# Reading a nanobody interface with a DUF2267 protein

The target is a DUF2267 domain-containing protein from Halobacteria.

Target sequence: MTMLVDAVRRHAEYESDEEARDAVEAVLAALDRRIAKGEVQDLVEALPQKWEVPDREEVPEEATPLDQDEFVEYVAERAGVDRERAYDYVESVFGGMADVAPEEFDRAATQFSPDYERLLVDVDIEVSLE

Starting nanobody binder, numbered sequentially along its chain: EVQLVESGGGTVQPGGSLRLSCEVSGTNIPILGSGWDRQAPGKQRELVATIGLIGLKIYADSVKGRFAISRDKDKNTVYLEMNNLKPEDTAVYYCDVKTRDDVTGEIYHSWGQGTQVTVSS

Folding the sequences together gives this model.
């Protein structure tokens, strides 16, 4: 079983597991704002370790149609990093989630607008239909 | 309205190969996923292969290792390379796509009219 933090760290340089964990939490909070909460919950439940969406009560029930730049800015503000570092956080966390939970992340990603394409890196994963 | 044009079907001998194409047109709506189903005479329609938004490929067990799905995002086209074809692959093959309405955000699933693939001795 590949842990999400290990997968995330393969996609970007992180100083520690703690920084990578903080990046995951910031991106989860941004996802909870941007996509349907049921899809975020399904994704979280598919991850190889227990994750909880931080501060869920503070996020509006209805998804906010953030564009890519607004999404990255939300992550920057939440994580306390500049926009360029937040971009690394988002790219690497998306990449890590795609690696460890490809079916759930693929479904969640369908809710993004097309401008998110630069944050989404294709996986080379094939599975058999049951 | 989304339109799907399948091509590449035909008749081949066992062990042969075919390449199916499905061009999606009629809109600039982003494609979220696409794939191929098939239906043989007297059988239920079954999933053959899909390719998702992030490139995740899913195959039916019966075709895995012989068929390869791919896409060209610039041409809005999905392909199915079918190798080592067997008589049991004989079917009408249907292209399908999922799209999102830019205004409503709703996801729509569309199918083509199908292309015949026949594998016979």
């Amino acid at each position: 079983m590949t842990m999400l933090v290990d997968a995330v760290r393969r996609h970007a340089e992180y100083e520690s597991d703690e920084e990578a964990r903080d990046a995951v939490e910031a991106v989860l909070a941004a996802l909870d704002r941007r996509i349907a909460k049921g899809e975020v919950q399904d994704l979280v439940e598919a991850l190889p370790q227990k994750w909880e969406v931080p501060d869920r009560e503070e996020v509006p029930e209805e998804a906010t149609p953030l564009d890519q730049d607004e999404f990255v800015e939300y992550v920057a503000e939440r994580a306390g990093v500049d926009r360029e570092r937040a971009y690394d956080y988002v790219e690497s966390v998306f990449g890590g989630m795609a690696d460890v939970a490809p079916e759930e992340f693929d479904r969640a990603a369908t809710q993004f607008s097309p401008d998110y394409e630069r944050l989404l890196v294709d996986v080379d994963i094939e599975v058999s239909l049951e | 309205e989304v339109q799907l044009v399948e091509s590449g079907g035909g008749t081949v001998q066992p062990g042969g190969s075919l390449r199916l194409s499905c061009e999606v047109s009629g809109t600039n709506i982003p494609i979220l996923g696409s794939g191929w189903d098939r239906q043989a005479p007297g059988k239920q329609r079954e999933l053959v292969a899909t390719i998702g938004l992030i490139g995740l490929k899913i195959y039916a067990d019966s075709v895995k290792g012989r068929f390869a799905i791919s896409r060209d995002k610039d041409k809005n086209t999905v392909y199915l390379e079918m190798n080592n074809l067997k008589p049991e692959d004989t079917a009408v093959y249907y292209c399908d796509v999922k799209t999102r309405d830019d205004v409503t955000g709703e996801i729509y699933h569309s199918w083509g009219q199908g292309t015949q693939v026949t594998v016979s001795s």

Nothing here is measured in a lab: every structure and every effect is a computer prediction.

## The CDR2 surface and its neighbours

What does Leu32Ile/Leu56Val do to the starting binder, our first parent? Leu32 in CDR1 touches target Thr110, while Leu56 in CDR2 lies against target Pro102, Glu103 and Ile125.

Result: The modelled interaction gets weaker, so the parent stays. Ile32 still meets target Thr110. Val56 keeps target Pro102 and gains Asp106 but loses Glu103 and Ile125, and binder Ile54 loses target Ala98. Valine may be too short to span leucine's site, though the two substitutions are not separated.

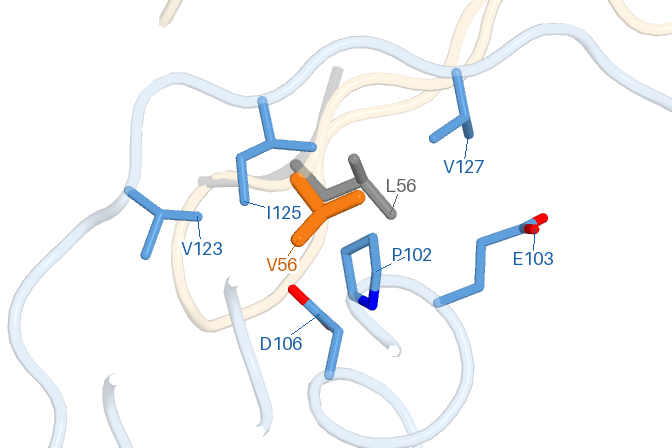
Leu56Val beside target Pro102, Glu103, Asp106 and Ile125, with the old side chain gray, the new one orange and target residues blue. In every panel, a dashed line is a polar contact in that particular model; the text goes by what most predictions agree on, which may be fewer bonds.

How does CDR2 respond to the polar side chains of Gly52Lys/Leu53His? Gly52 only grazes target Asp106. Leu53 makes a backbone hydrogen bond to that aspartate and rests on target Ala109 and Thr110.

Result: The pair is predicted to be very harmful and is dropped. No reliable bound arrangement emerges, so there are no new contacts to read. Histidine may be a poor replacement for leucine's nonpolar packing, or lysine may not fit.

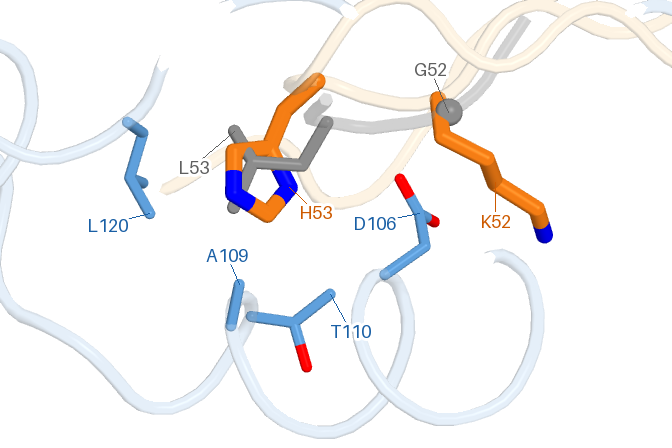
Gly52Lys/Leu53His laid onto the parent's pose, near target Asp106, Ala109 and Thr110.

What about Leu56His/Tyr59Arg? Leu56 bridges target Pro102, Glu103 and Ile125. Tyr59, also in CDR2, lies on target Glu126 and pairs its backbone with target Val127 and Leu129.

Result: The modelled interaction gets far weaker, with no dependable placement, and the parent stands. Arginine could in principle attract the glutamate, but any such benefit is perhaps outweighed by lost leucine and tyrosine packing.

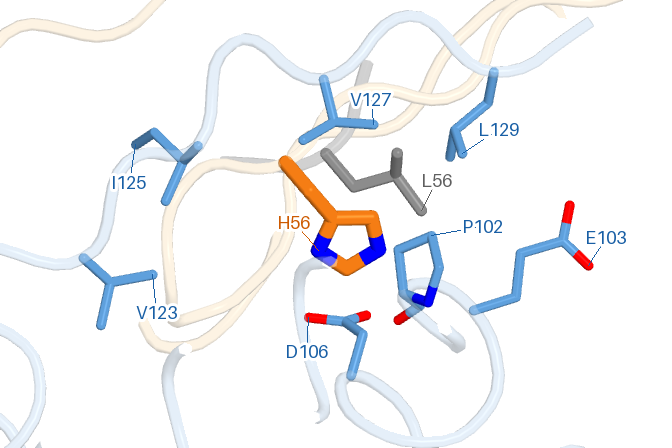
Leu56His among target Pro102, Glu103, Ile125 and Val127.

What happens around target Thr110 with Leu32Ile/Arg100Gln? Binder Leu32 leans on this threonine, and Arg100 in CDR3 hydrogen-bonds to its backbone.

Result: This variant is predicted to do much harm, has no trustworthy pose and is set aside. Ile32 appeared earlier with a smaller loss, which casts suspicion on Gln100. Shorter and uncharged, it may fail to reach the target backbone.

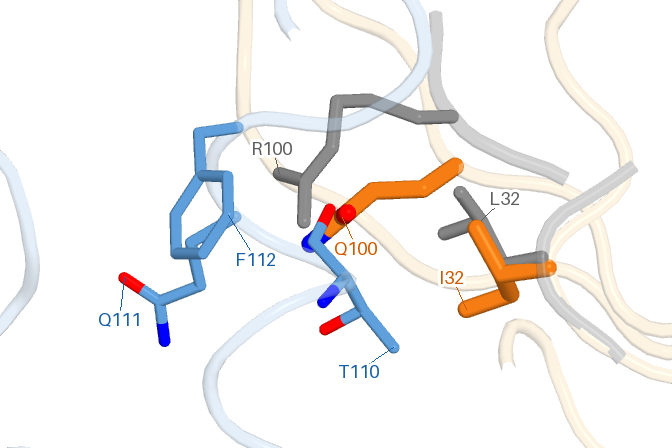
Leu32Ile/Arg100Gln near target Thr110, Gln111 and Phe112.

And Ile58Phe/Arg100Thr? Ile58 in CDR2 sits against target Val127 and Leu129, while Arg100 supplies the hydrogen bond to target Thr110.

Result: A far weaker modelled interaction leaves the geometry uncertain and the parent in place. Threonine lacks arginine's reach, and a rigid ring could crowd the target strand. Either might explain the loss.

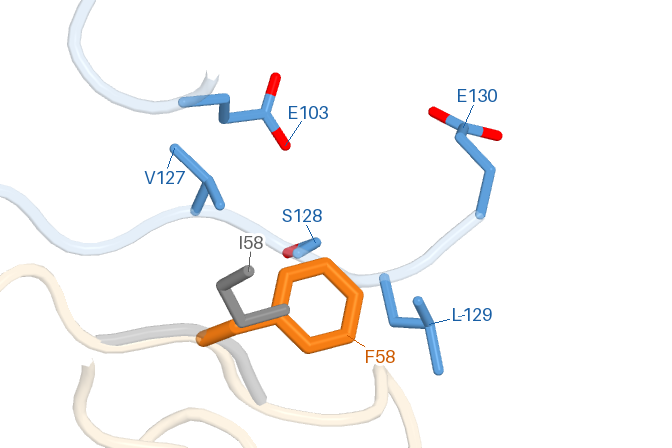
Ile58Phe laid onto the parent's pose, beside target Val127, Ser128 and Leu129.

What follows from Gly52Ile/Leu56Asn? Gly52 just brushes target Asp106, and Leu56 covers target Pro102, Glu103 and Ile125.

Result: The substitutions are predicted to be strongly harmful and are not kept. No clear pose is available, but a polar amide plausibly suits the target's proline and isoleucine poorly. The share due to Ile52 is unknown.

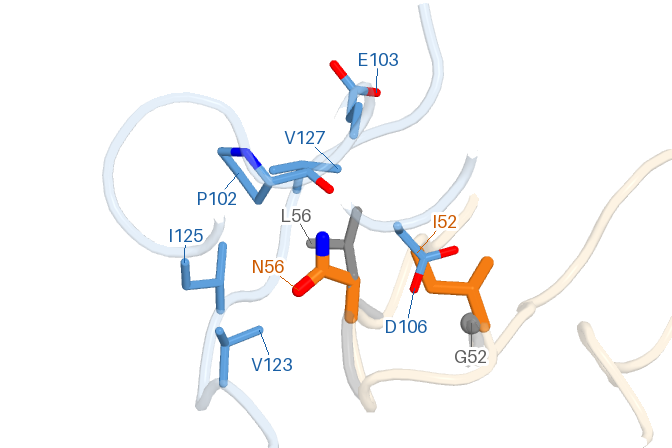
Gly52Ile/Leu56Asn laid onto the parent's pose, near target Pro102, Asp106 and Ile125.

## The loops near target Pro114, and the target strand

What does Pro30Phe/Asp102Ser change? Pro30 in CDR1 touches target Pro114, whereas binder Asp102 in CDR3 has no lasting partner.

Result: The modelled interaction gets stronger, and this variant becomes the parent. Phe30 lies against target Pro114, which Ser102 only skims. Binder Leu53 gains target Leu120, although binder Asp61 comes near the like charge of target Glu130. Aromatic rings often stack well on proline, a possible reason for the gain, but neither substitution is tested alone.

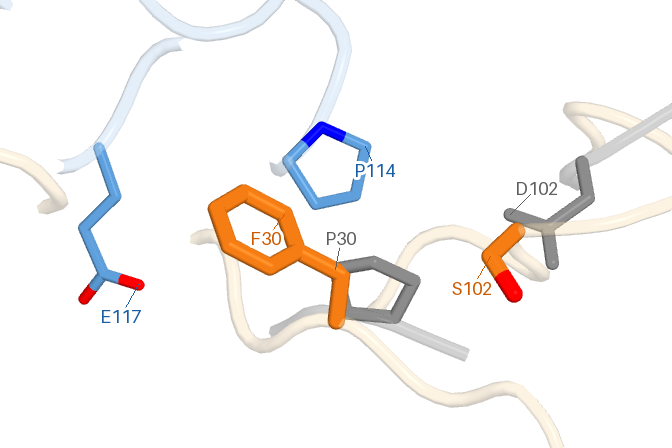
Pro30Phe/Asp102Ser with target Pro114 and Glu117.

Where does Phe30Leu/Leu56Tyr lead? It removes the ring that touches target Pro114 and adds one where Leu56 meets target Pro102, Glu103 and Ile125.

Result: The modelled interaction is much weaker, with no convincing complex, so the parent is retained. Tyrosine may be too bulky for leucine's site, and Leu30 may cover the target proline less well.

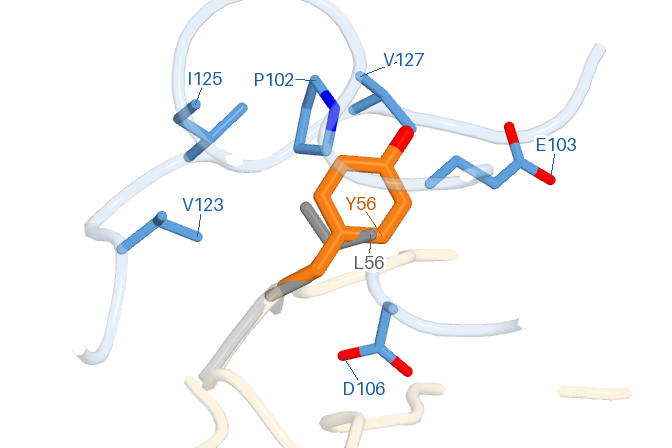
Leu56Tyr beside target Pro102, Glu103 and Ile125.

How does Leu53Phe/Tyr59His fare? Leu53 contacts target Ala109, Thr110 and Leu120 and makes a backbone hydrogen bond to Asp106. Tyr59 rests on target Glu126 and bonds backbone to backbone with Val127 and Leu129.

Result: The pair is predicted to be harmful and is discarded. Phe53 keeps the old contacts except target Leu120. His59 touches and hydrogen-bonds to target Glu126, but the pairing with Val127 and Leu129 disappears. Binder Leu56 gains target Val127, while binder Ile54, Lys57 and Asp61 lose target Ala98, Glu126 and Ser128, respectively. The new bonds seem not to repay a loosened strand pairing.

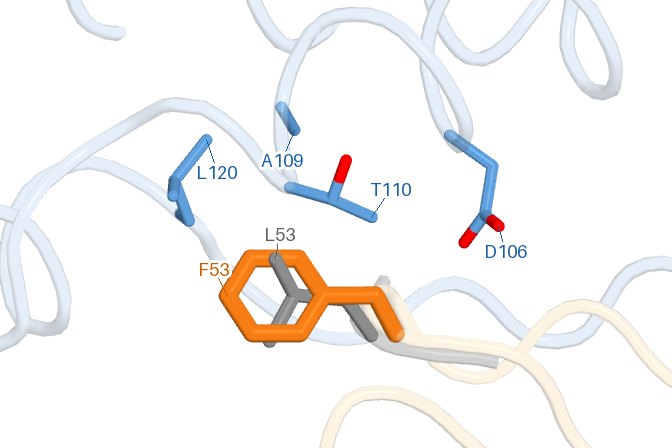
Leu53Phe with target Asp106, Ala109, Thr110 and Leu120.

What should we expect of Phe30Val/Leu56Asn? Phe30 covers target Pro114, and Leu56 spans target Pro102, Glu103 and Ile125.

Result: The predicted harm is large, the binder cannot be placed reliably, and the parent stays. Both Asn56 variants fare badly, which suggests a need for nonpolar packing there, though valine also offers the proline less surface.

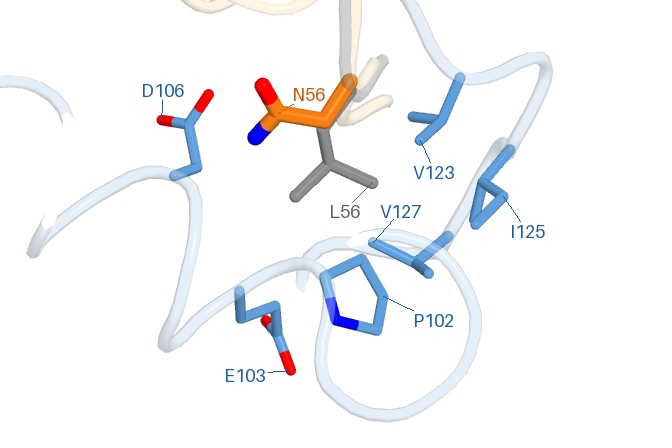
Leu56Asn laid onto the parent's pose, near target Pro102, Glu103 and Ile125.

## The CDR2 turn and CDR1

What if the side chains stay aliphatic, as in Ile54Leu/Leu56Val? Ile54 nestles among target Ala98, Pro102, Phe105, Asp106 and Val123, with backbone hydrogen bonds to the last two. Leu56 adjoins it on target Pro102, Glu103 and Ile125.

Result: The modelled interaction weakens sharply, no pose is credible, and the variant is dropped. Val56 came with a milder loss before, so the branching of Ile54 may matter, although that comparison involves another parent and partner substitution.

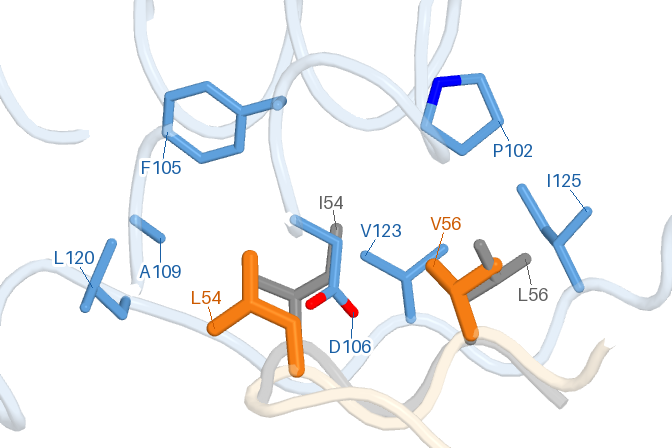
Ile54Leu/Leu56Val among target Pro102, Phe105, Asp106, Val123 and Ile125.

What comes of Gly55Val/Leu56Val? Gly55 lightly touches target Asp106, Asp122, Val123 and Ile125, next to Leu56 on target Pro102, Glu103 and Ile125.

Result: Predicted to be very harmful, the pair gives no settled complex and is left behind. Glycine can adopt backbone angles that valine resists, so a distorted turn may add to the cost of shortening Leu56.

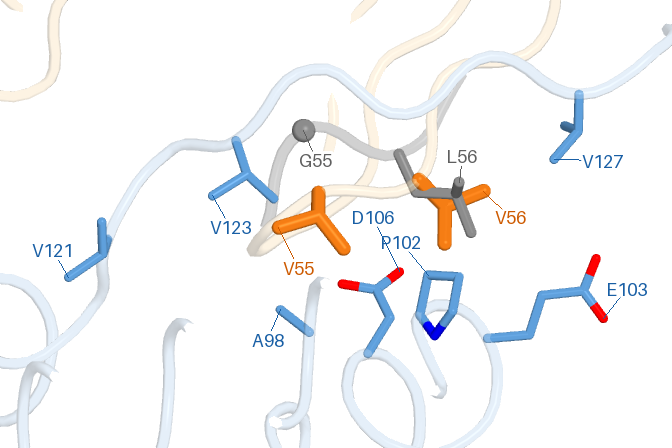
Gly55Val/Leu56Val near target Pro102, Glu103, Asp106 and Val123.

What is the effect of Gly52Leu/Ser102Asp, which restores the original aspartate in CDR3? Gly52 makes only glancing contact with target Asp106, as does binder Ser102 with target Pro114.

Result: The pair is predicted to be helpful and forms the new parent. Leu52 now rests on target Asp106, and binder Asp102 on target Pro114. Binder Phe30 adds target Ser113, and Arg100 adds a hydrogen bond to the backbone of target Phe112. Binder Asp61 is no longer close to target Glu130, while binder Lys73 loses its salt bridge to target Glu117.

Fuller packing may explain the gain, though the credit cannot be divided. Position 52 evidently has room for a side chain, so the losses with lysine and isoleucine may reflect their particular chemistry or their partner substitutions.

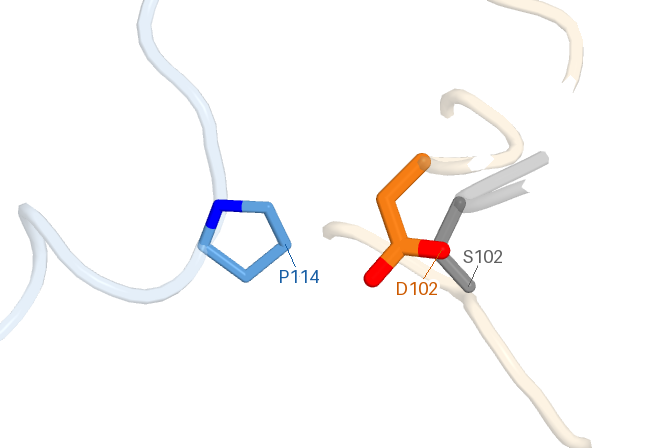
Ser102Asp beside target Pro114.

How does this parent take Phe30Leu/Gly55Ala? Phe30 lies on target Ser113 and Pro114, and Gly55 skims target Asp122, Val123 and Ile125.

Result: The modelled interaction gets far weaker, its geometry is unresolved, and neither substitution is kept. Even a methyl group may disturb the turn, but every variant that removes Phe30 also loses heavily, so the cause remains open.

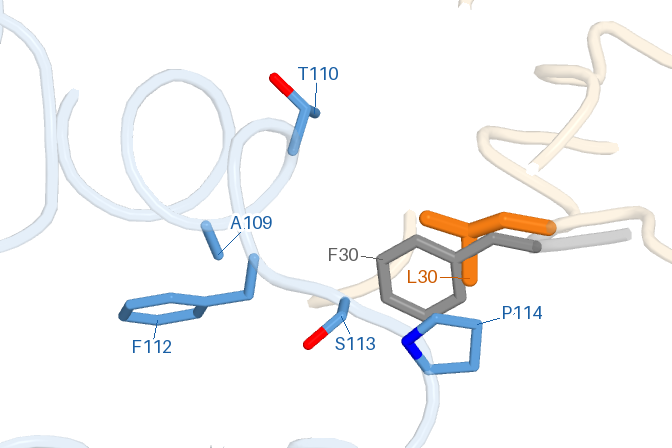
Phe30Leu laid onto the parent's pose, near target Phe112, Ser113 and Pro114.

What about Asn28Phe/Gly33Ser in CDR1? Neither original residue has a steady contact with the target.

Result: The modelled interaction gets stronger, and both substitutions are carried forward. Phe28 and Ser33 have no steady partners either, so the contacts do not explain the gain.

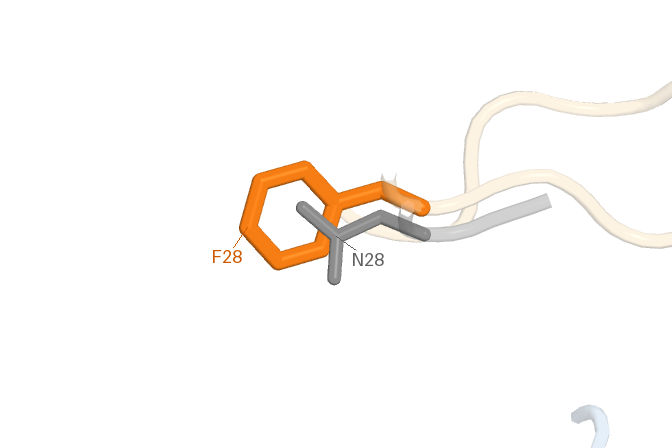
Asn28Phe, with no target residue close enough to be drawn.

## The whole interface

This last variant is the best overall, differing from the start by Asn28Phe/Pro30Phe/Gly33Ser/Gly52Leu. Its modelled interaction is far stronger than the starting binder's, though the predicted interface is only moderately confident.

Final sequence: EVQLVESGGGTVQPGGSLRLSCEVSGTFIFILSSGWDRQAPGKQRELVATILLIGLKIYADSVKGRFAISRDKDKNTVYLEMNNLKPEDTAVYYCDVKTRDDVTGEIYHSWGQGTQVTVSS

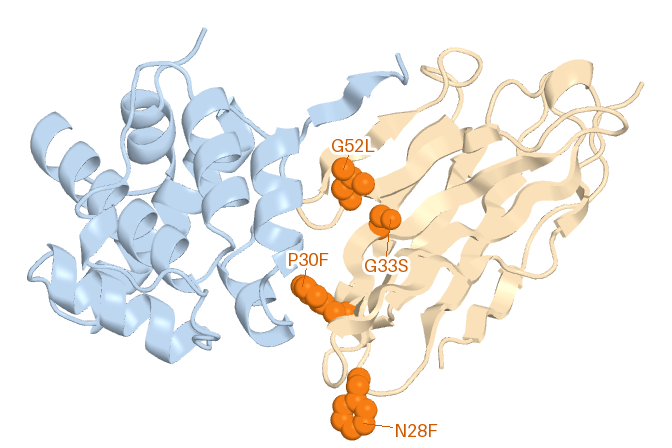
The final complex, with the target pale blue, the binder pale orange and side chains that differ from the start as orange spheres.

What does this target want from a binder? The predictions favor a nonpolar CDR2 surface: Leu52 on target Asp106, Leu53 on target Ala109, Thr110 and Leu120, Ile54 by target Phe105 and Val123, and Leu56 between target Pro102 and Ile125, with glycine at 55. Beside it, binder Lys57 and Tyr59 pair their backbones with target Ile125, Val127 and Leu129, and Ile58 adds aliphatic packing.

Around that core, they favor an aromatic residue at binder position 30 against target Pro114, and Arg100 reaching the backbone of target Thr110 and Phe112. Framework Arg71 and Lys73 form salt bridges to target Asp122, although no variant tests them. Binder Phe28 and Ser33 are favored together, for reasons unknown.

The predictions argue against shorter, polar or aromatic replacements for Leu56, rings at 53 or 58, changes to Ile54, Gly55 or Tyr59, and smaller residues in place of Phe30 or Arg100. Because all substitutions come in pairs, each preference at a single position remains an inference.